# Mutating a nanobody against a Candida glabrata protein

The target was a protein, or possibly one domain of it, from the entry "Candida glabrata strain CBS138 chromosome L complete sequence" (Nakaseomyces).

Target sequence: MEYKDLLRVSDFIGSTLFIEIDDDRSLQGILVAVDCQMNLLLDHVHEHTKSIGSRTLGLVSVPQYTIKNIKISQAKFNALVDFKKELQRNIV

Starting nanobody binder, numbered sequentially along the chain: QVQLVEYGGGSVQAGGYLRLSCVASGSSFRIQTAGWYRQAPGKERELVASILFYSLTGYADSVKGRFTISRDNAKNTVYLQMNSLKPEDTAVYYCAALGGRDSDTIYWGQGTQVTVSS

Folding the sequences together gives this model.
Amino acid sequence: MEYKDLLRVSDFIGSTLFIEIDDDRSLQGILVAVDCQMNLLLDHVHEHTKSIGSRTLGLVSVPQYTIKNIKISQAKFNALVDFKKELQRNIV
Amino acid sequence: QVQLVEYGGGSVQAGGYLRLSCVASGSSFRIQTAGWYRQAPGKERELVASILFYSLTGYADSVKGRFTISRDNAKNTVYLQMNSLKPEDTAVYYCAALGGRDSDTIYWGQGTQVTVSS
């Protein structure tokens, strides 16, 4: 039996992600691509450094090994889960 | 070759706790998404918890607030902490994972029995 409602990284393309790089740096941006090693390409990226503040970076490639954590709003996560379940119900 | 092996099942009294682990082996396999499923006798297998990355988690309504899924990427291991266990949680628990290179292939463990007695 195949479980079809597990989310994949590609399901998050188009979503805003909040990525923690280290203890005082984080990125916020829209996921536009993922490679096979789970490196992320984000657009409209804003970088926040706790001790310094924020800056705009535009398009940024984020190597997977630099990522400490990834967050998304609970509302967006729930919407993605619901969308995927609804799509599965309409395919028979 | 990818193998998933579950550990930590057993018998406990209601209100107790168990921690399951799922160890993925294969030198090139990286877990992209993982989940825990359970199947009680005579019932369909159901998703209990899922995790993508470190913190993108989802839970079945019946276990929210009692179960916590987590992962340790260095050990290529996924965990399920089960607290406040109920007899209704009695089932065979299966680990499932999607890999980074072949994200369409779902790998399954053999299952581990969890029995909760009142």

All structures and changes in binding were predicted by computer, and none was measured in the laboratory.

## 1. Gly100Val

The predicted verdict on Gly100Val in the binder was improved binding. The starting design could not be placed reliably on the target, whereas the mutant docked with Val100, in its CDR3 loop, against target Met38. Valine probably supplied a hydrophobic contact that glycine could not, and may also have stiffened the loop. This mutant became the incumbent.

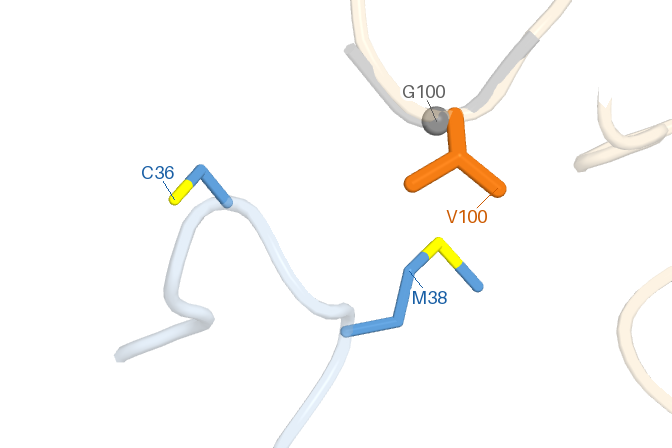
Gly100Val beside target Cys36 and Met38, with the old residue in gray, the new in orange and the target's residues in blue. Only one of the repeated predictions is pictured each time, with dashes for its possible hydrogen bonds; a bond that most other predictions lack is treated as absent in the text.

## 2. Ser55Met/Leu56Tyr

Predicted binding after Ser55Met/Leu56Tyr deteriorated, and the incumbent stayed. In CDR2, Ser55 had hydrogen-bonded to target Asn69, while Leu56 lay against target Phe12 and Ile72. The mutant found no dependable binding position. A bulky, polar-tipped tyrosine may have suited that hydrophobic patch poorly, although the two mutations were not separated.

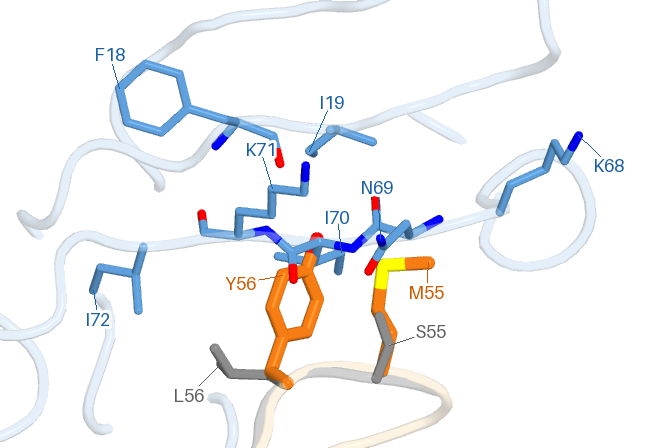
Ser55Met/Leu56Tyr laid onto the incumbent's pose, near target Asn69, Ile70 and Ile72.

## 3. Thr33Leu/Phe53Ala

The binder received Thr33Leu/Phe53Ala, and the computed outcome was a decline in binding. Thr33 in CDR1 had touched target Leu6 and hydrogen-bonded to the backbone of target Leu7. Phe53 in CDR2 had covered target Val9, Met38, Leu40 and Ile70. Losing either the hydroxyl or the ring could explain why the mutant no longer docked convincingly, and it was dropped.

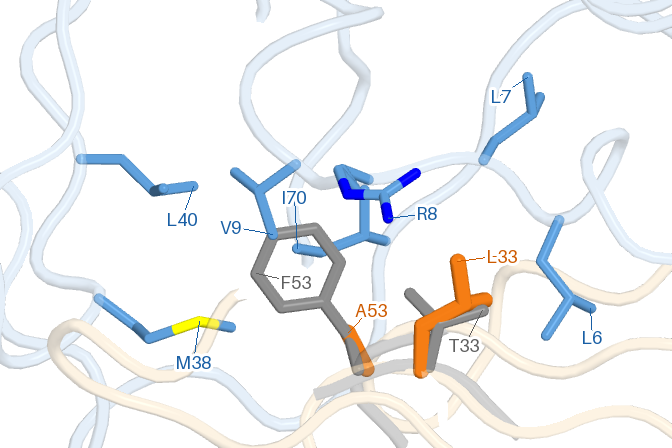
Thr33Leu/Phe53Ala superimposed on the incumbent's pose, with target Leu6, Leu7, Val9, Met38, Leu40 and Ile70.

## 4. Tyr54Phe/Ser55Asp

With Tyr54Phe/Ser55Asp, the target was expected to be held more tightly. Tyr54 had only grazed target Gln64 and Ile67, but Phe54 settled among target Val9, Met38, Leu40, Gln64, Ile67 and Ile70. Binder Phe53 gave up target Val9 and Ile70 for Gln64, and binder Thr33 and Leu52 gained packing against target Leu7.

Asp55 lost serine's hydrogen bond and made no lasting contact. The likelier source of the gain was therefore a ring that was easier to bury without its hydroxyl, though neither mutation was tested alone. Both were carried forward.

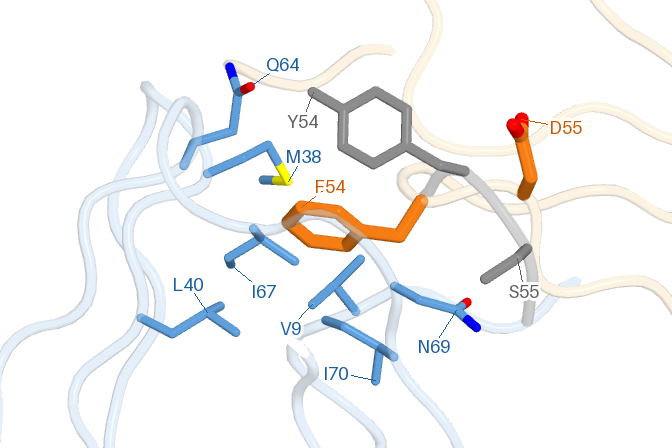
Tyr54Phe/Ser55Asp among target Val9, Met38, Leu40, Gln64, Ile67, Asn69 and Ile70.

## 5. Val100Tyr/Ile106Leu

What Val100Tyr/Ile106Leu did to modelled binding was weaken it greatly. Tyr100 still met target Met38. Further along CDR3, Ile106 had rested on target Lys4, whereas Leu106 only brushed target Tyr3 and Leu6. Binder Leu98 also lost target Leu6. Looser CDR3 packing perhaps outweighed new contacts elsewhere, including a salt bridge from binder Asp104 to target Arg8. The incumbent stood.

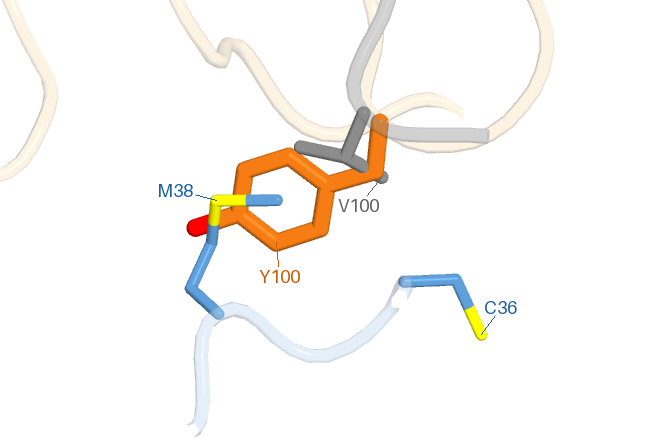
Val100Tyr next to target Cys36 and Met38.

## 6. Leu52Phe/Phe53Leu

For Leu52Phe/Phe53Leu, the computed verdict was much worse binding, and the pair was discarded. Phe52 kept leucine's contacts with target Leu7 and Phe12 but lost Arg8, while Leu53 lay against target Val9, Met38, Leu40 and Ile70. Binder Phe54 lost target Val9, and framework Tyr37 lost its hydrogen bond to target Asp5. Moving the ring one position along may have unsettled the neighboring interface.

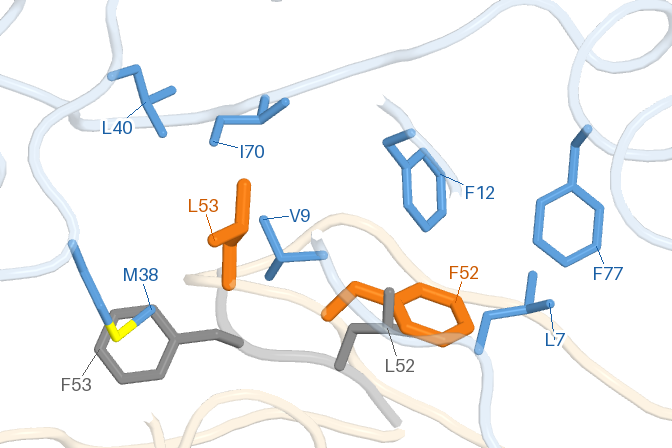
Leu52Phe/Phe53Leu with target Leu7, Val9, Phe12, Met38, Leu40 and Ile70.

## 7. Val100Ile/Ile106Val

Predicted binding after Val100Ile/Ile106Val remained comparable. Ile100 preserved the contact with target Met38, while the shorter Val106 let go of target Lys4. This suggested that position 100 accepted either branched side chain and that the lost contact mattered little, unless opposing effects cancelled. The incumbent was retained.

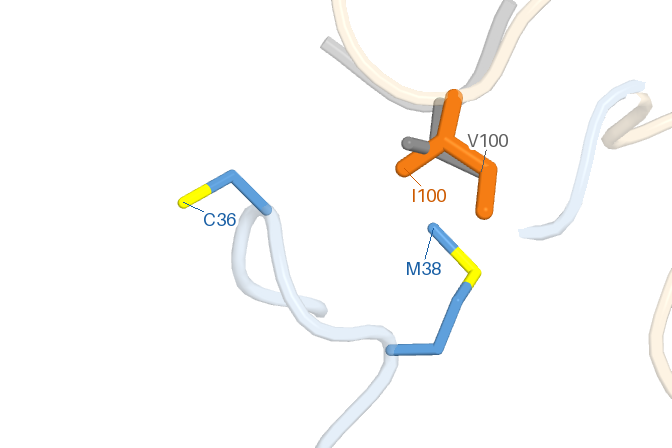
Val100Ile alongside target Cys36 and Met38.

## 8. Arg30Asn/Phe53Leu

Arg30Asn/Phe53Leu was introduced, and the predicted outcome was a large improvement in binding. In CDR1, Arg30 had merely skimmed target Gln64, and Asn30 had no stable partner. Leu53 kept target Met38 and exchanged Gln64 for Val9. Binder Leu52 reached target Phe77, while binder Phe54 gained contact with target Asn69 and a backbone-to-backbone hydrogen bond with target Ile70.

The smaller residue at 53 may have let CDR2 seat more closely, although Arg30Asn could have contributed. Since mutant 6 also contained Phe53Leu, its decline plausibly involved Leu52Phe. The present pair was carried forward.

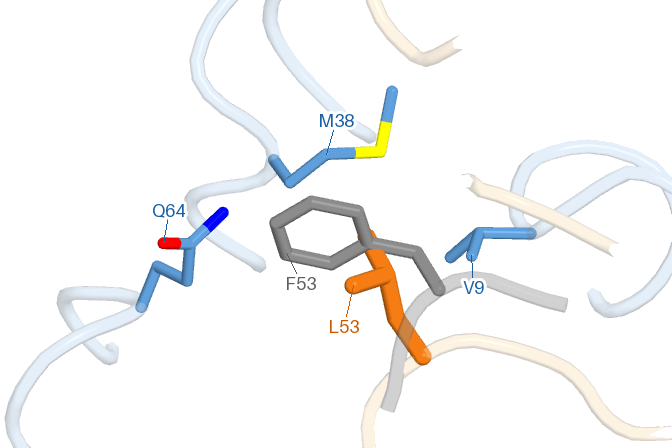
Phe53Leu near target Val9, Met38 and Gln64.

## 9. Leu52Met

With Leu52Met, the binder was expected to hold the target far more weakly, so leucine stayed. Methionine retained target Leu7, Arg8, Val9 and Phe12 but lost Phe77, and binder Tyr59 and Lys64 both parted from target Gln74. Hydrophobicity alone seemed insufficient here: leucine's branched shape probably fitted better than a flexible, unbranched chain.

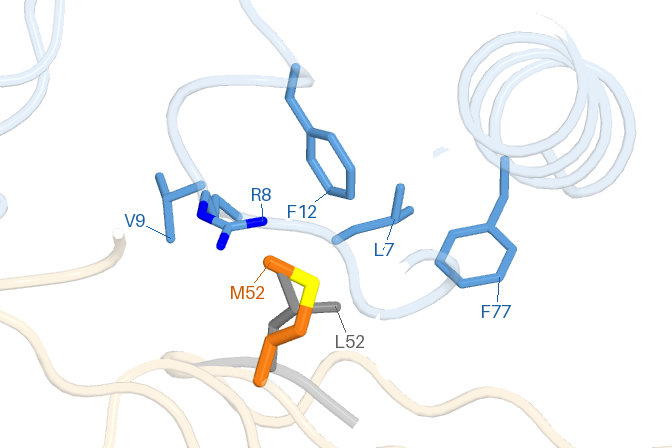
Leu52Met amid target Leu7, Arg8, Val9, Phe12 and Phe77.

## 10. Leu53Met/Asp104Gly

The effect of Leu53Met/Asp104Gly was to weaken predicted binding sharply. Leu53 had contacted target Val9 and Met38, and Asp104 had paired with target Arg8. No reliable complex emerged. Glycine removed the salt bridge and may have loosened CDR3, but methionine could have shared the blame. Neither was kept.

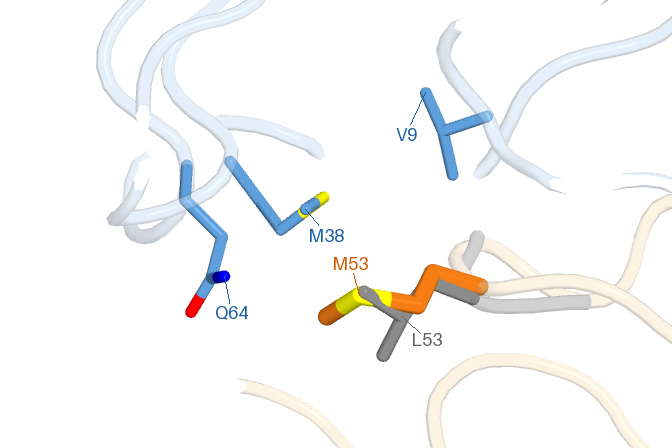
Leu53Met overlaid on the incumbent's pose, with target Val9, Met38 and Gln64.

## 11. Thr57Leu/Val100Ala

The modelled verdict on Thr57Leu/Val100Ala was far poorer binding, leaving the incumbent in place. Position 57 in CDR2 kept its hydrogen bond to target Gln74, which ran through the binder's backbone. Ala100, however, no longer held target Met38. That loss echoed the original glycine and offered the simpler explanation, without excluding a cost from Leu57.

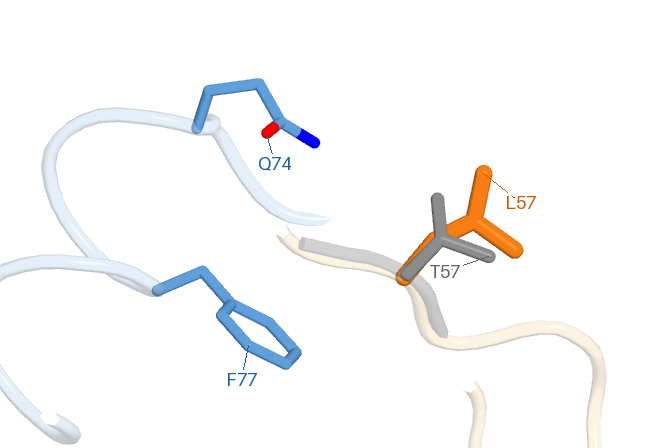
Thr57Leu beside target Gln74 and Phe77.

## 12. Leu56Arg

Computed binding after Leu56Arg deteriorated severely. Leu56 had nestled against target Phe12, Ile70 and Ile72, and the mutant could not be docked with confidence. Burying a charge among these nonpolar side chains was probably too costly. Leucine was retained.

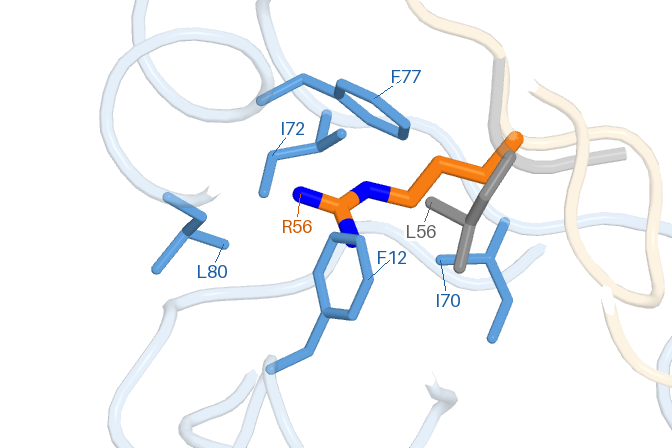
Leu56Arg placed on the incumbent's pose, near target Phe12, Ile70, Ile72 and Phe77.

## 13. Leu98Lys

The mutation Leu98Lys was made in CDR3, and the predicted outcome was an improvement in binding. Leucine had leaned on target Leu6 and Arg8. Lysine still lay against target Leu6, hydrogen-bonded to its backbone and formed a salt bridge with target Asp5. Framework Tyr37 and Leu47 shifted from target Asp5 to Lys4.

Unlike arginine at 56, this charge had an acidic partner, which apparently outweighed repulsion from nearby target Lys84. The mutant became the incumbent.

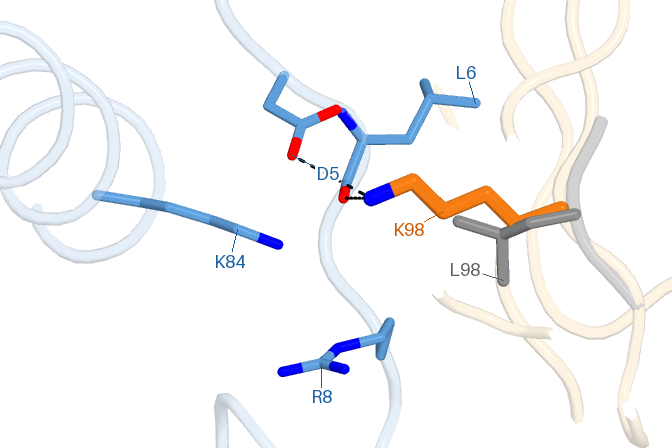
Leu98Lys with target Asp5, Leu6, Arg8 and Lys84.

## 14. Phe54Asn

A binder carrying Phe54Asn was expected to grip the target much more weakly. Phe54 had contacted target Leu40, Gln64, Ile67, Asn69 and Ile70, pairing backbones with the last. Small, polar asparagine presumably could not fill this largely hydrophobic site. The mutant lacked a well-defined binding mode and was set aside.

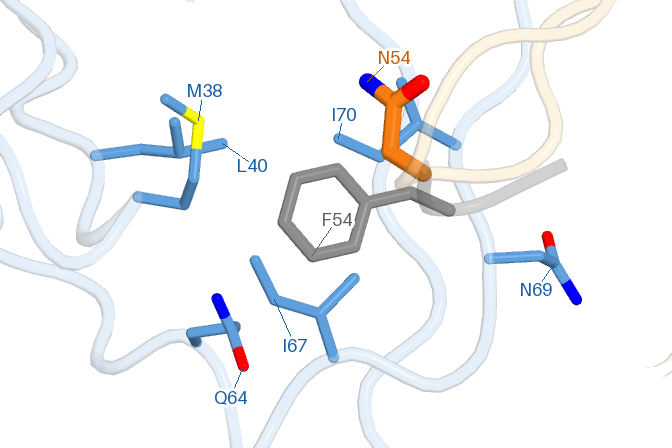
Phe54Asn mapped onto the incumbent's pose, among target Leu40, Gln64, Ile67, Asn69 and Ile70.

## 15. Phe54Val/Asp55Phe

What Phe54Val/Asp55Phe did to predicted binding was weaken it markedly. The mutant's placement was uncertain, but valine was probably too short to replace the ring between target Leu40, Ile67 and Ile70. Asp55 had only skirted target Asn69 and Ile70, and a ring at that peripheral position brought no rescue. The incumbent remained.

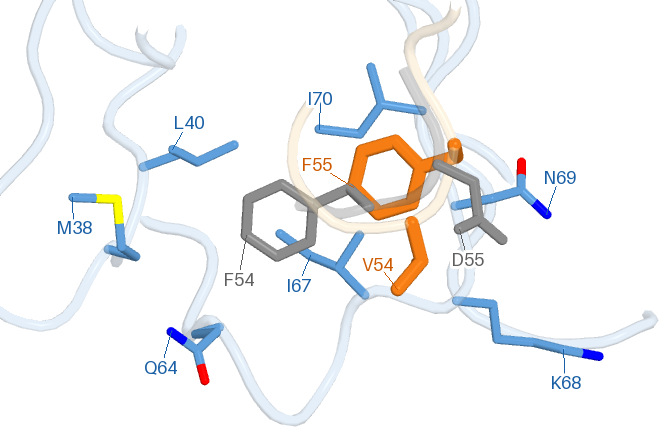
Phe54Val/Asp55Phe laid over the incumbent's pose, with target Leu40, Ile67, Lys68, Asn69 and Ile70.

## 16. Thr33Ile

For Thr33Ile, the computed verdict was greatly worsened binding. Thr33 had sat against target Leu6 and Leu7 and hydrogen-bonded to the latter's backbone. Isoleucine kept the branching but added bulk and lacked the hydroxyl. As in mutant 3, docking became unreliable, suggesting a need for a small hydrogen-bonding residue. Threonine stayed.

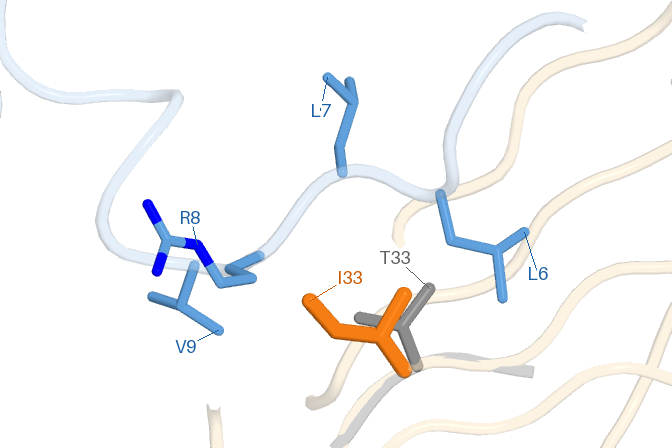
Thr33Ile superimposed on the incumbent's pose, beside target Leu6, Leu7, Arg8 and Val9.

## 17. Lys98Trp/Asp104Gln

Modelled binding after Lys98Trp/Asp104Gln deteriorated steeply. Trp98 covered target Leu6 and Arg8 and kept the hydrogen bond to the former's backbone, while Gln104 hardly reached target Arg8. The salt bridges to target Asp5 and Arg8 were gone, as was the bond from binder Tyr59 to target Gln74. Added packing apparently could not replace charge pairing, and the mutant was rejected.

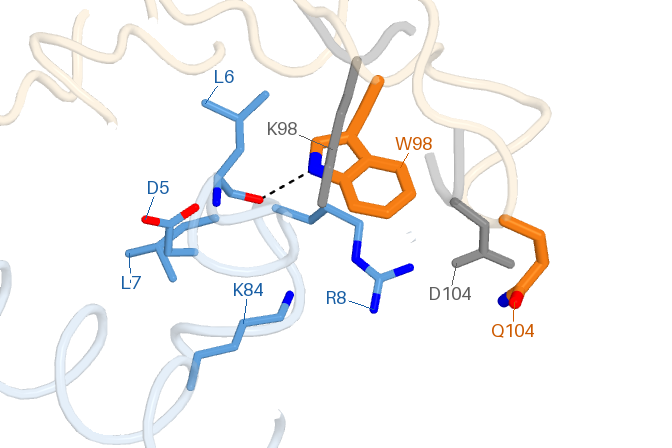
Lys98Trp/Asp104Gln near target Asp5, Leu6, Arg8 and Lys84.

## What the predictions favored

The best design was mutant 13, which carried Arg30Asn/Phe53Leu/Tyr54Phe/Ser55Asp/Leu98Lys/Gly100Val and was predicted to bind far better than the starting nanobody.

Final sequence: QVQLVEYGGGSVQAGGYLRLSCVASGSSFNIQTAGWYRQAPGKERELVASILLFDLTGYADSVKGRFTISRDNAKNTVYLQMNSLKPEDTAVYYCAAKGVRDSDTIYWGQGTQVTVSS

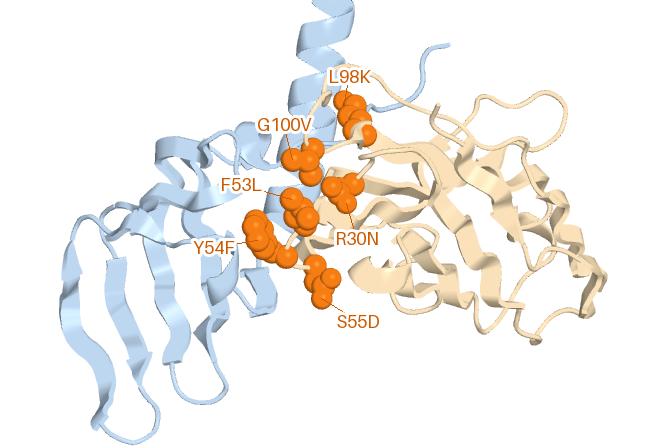
The whole final complex, with the target in pale blue, the binder in pale orange and side chains that differ from the start as orange spheres.

The predictions favored a hydrophobic CDR2 of closely matched shape. Binder Leu52 lay against target Leu7, Phe12 and Phe77, Leu53 against target Met38, Phe54 among target Leu40, Ile67 and Ile70, and Leu56 against target Phe12 and Ile72. In CDR3, a medium-sized branched residue at 100, valine or perhaps isoleucine, suited target Met38.

Along the target's N-terminal loop, they favored specific polar partners: binder Thr33 for the backbone of target Leu7, Lys98 for target Asp5 and Asp104 for target Arg8. Hydrogen bonds from the binder's backbone to target Ile70 and Gln74 accompanied this fit.

Single mutations argued against methionine at binder position 52, a small polar residue at 54, a positive charge at 56 and a larger nonpolar residue at 33. Paired mutations argued, less conclusively, against rings at 52, 56 or 100, against shrinking 53 or 100 to alanine or 54 to valine, and against giving up the CDR3 salt bridges.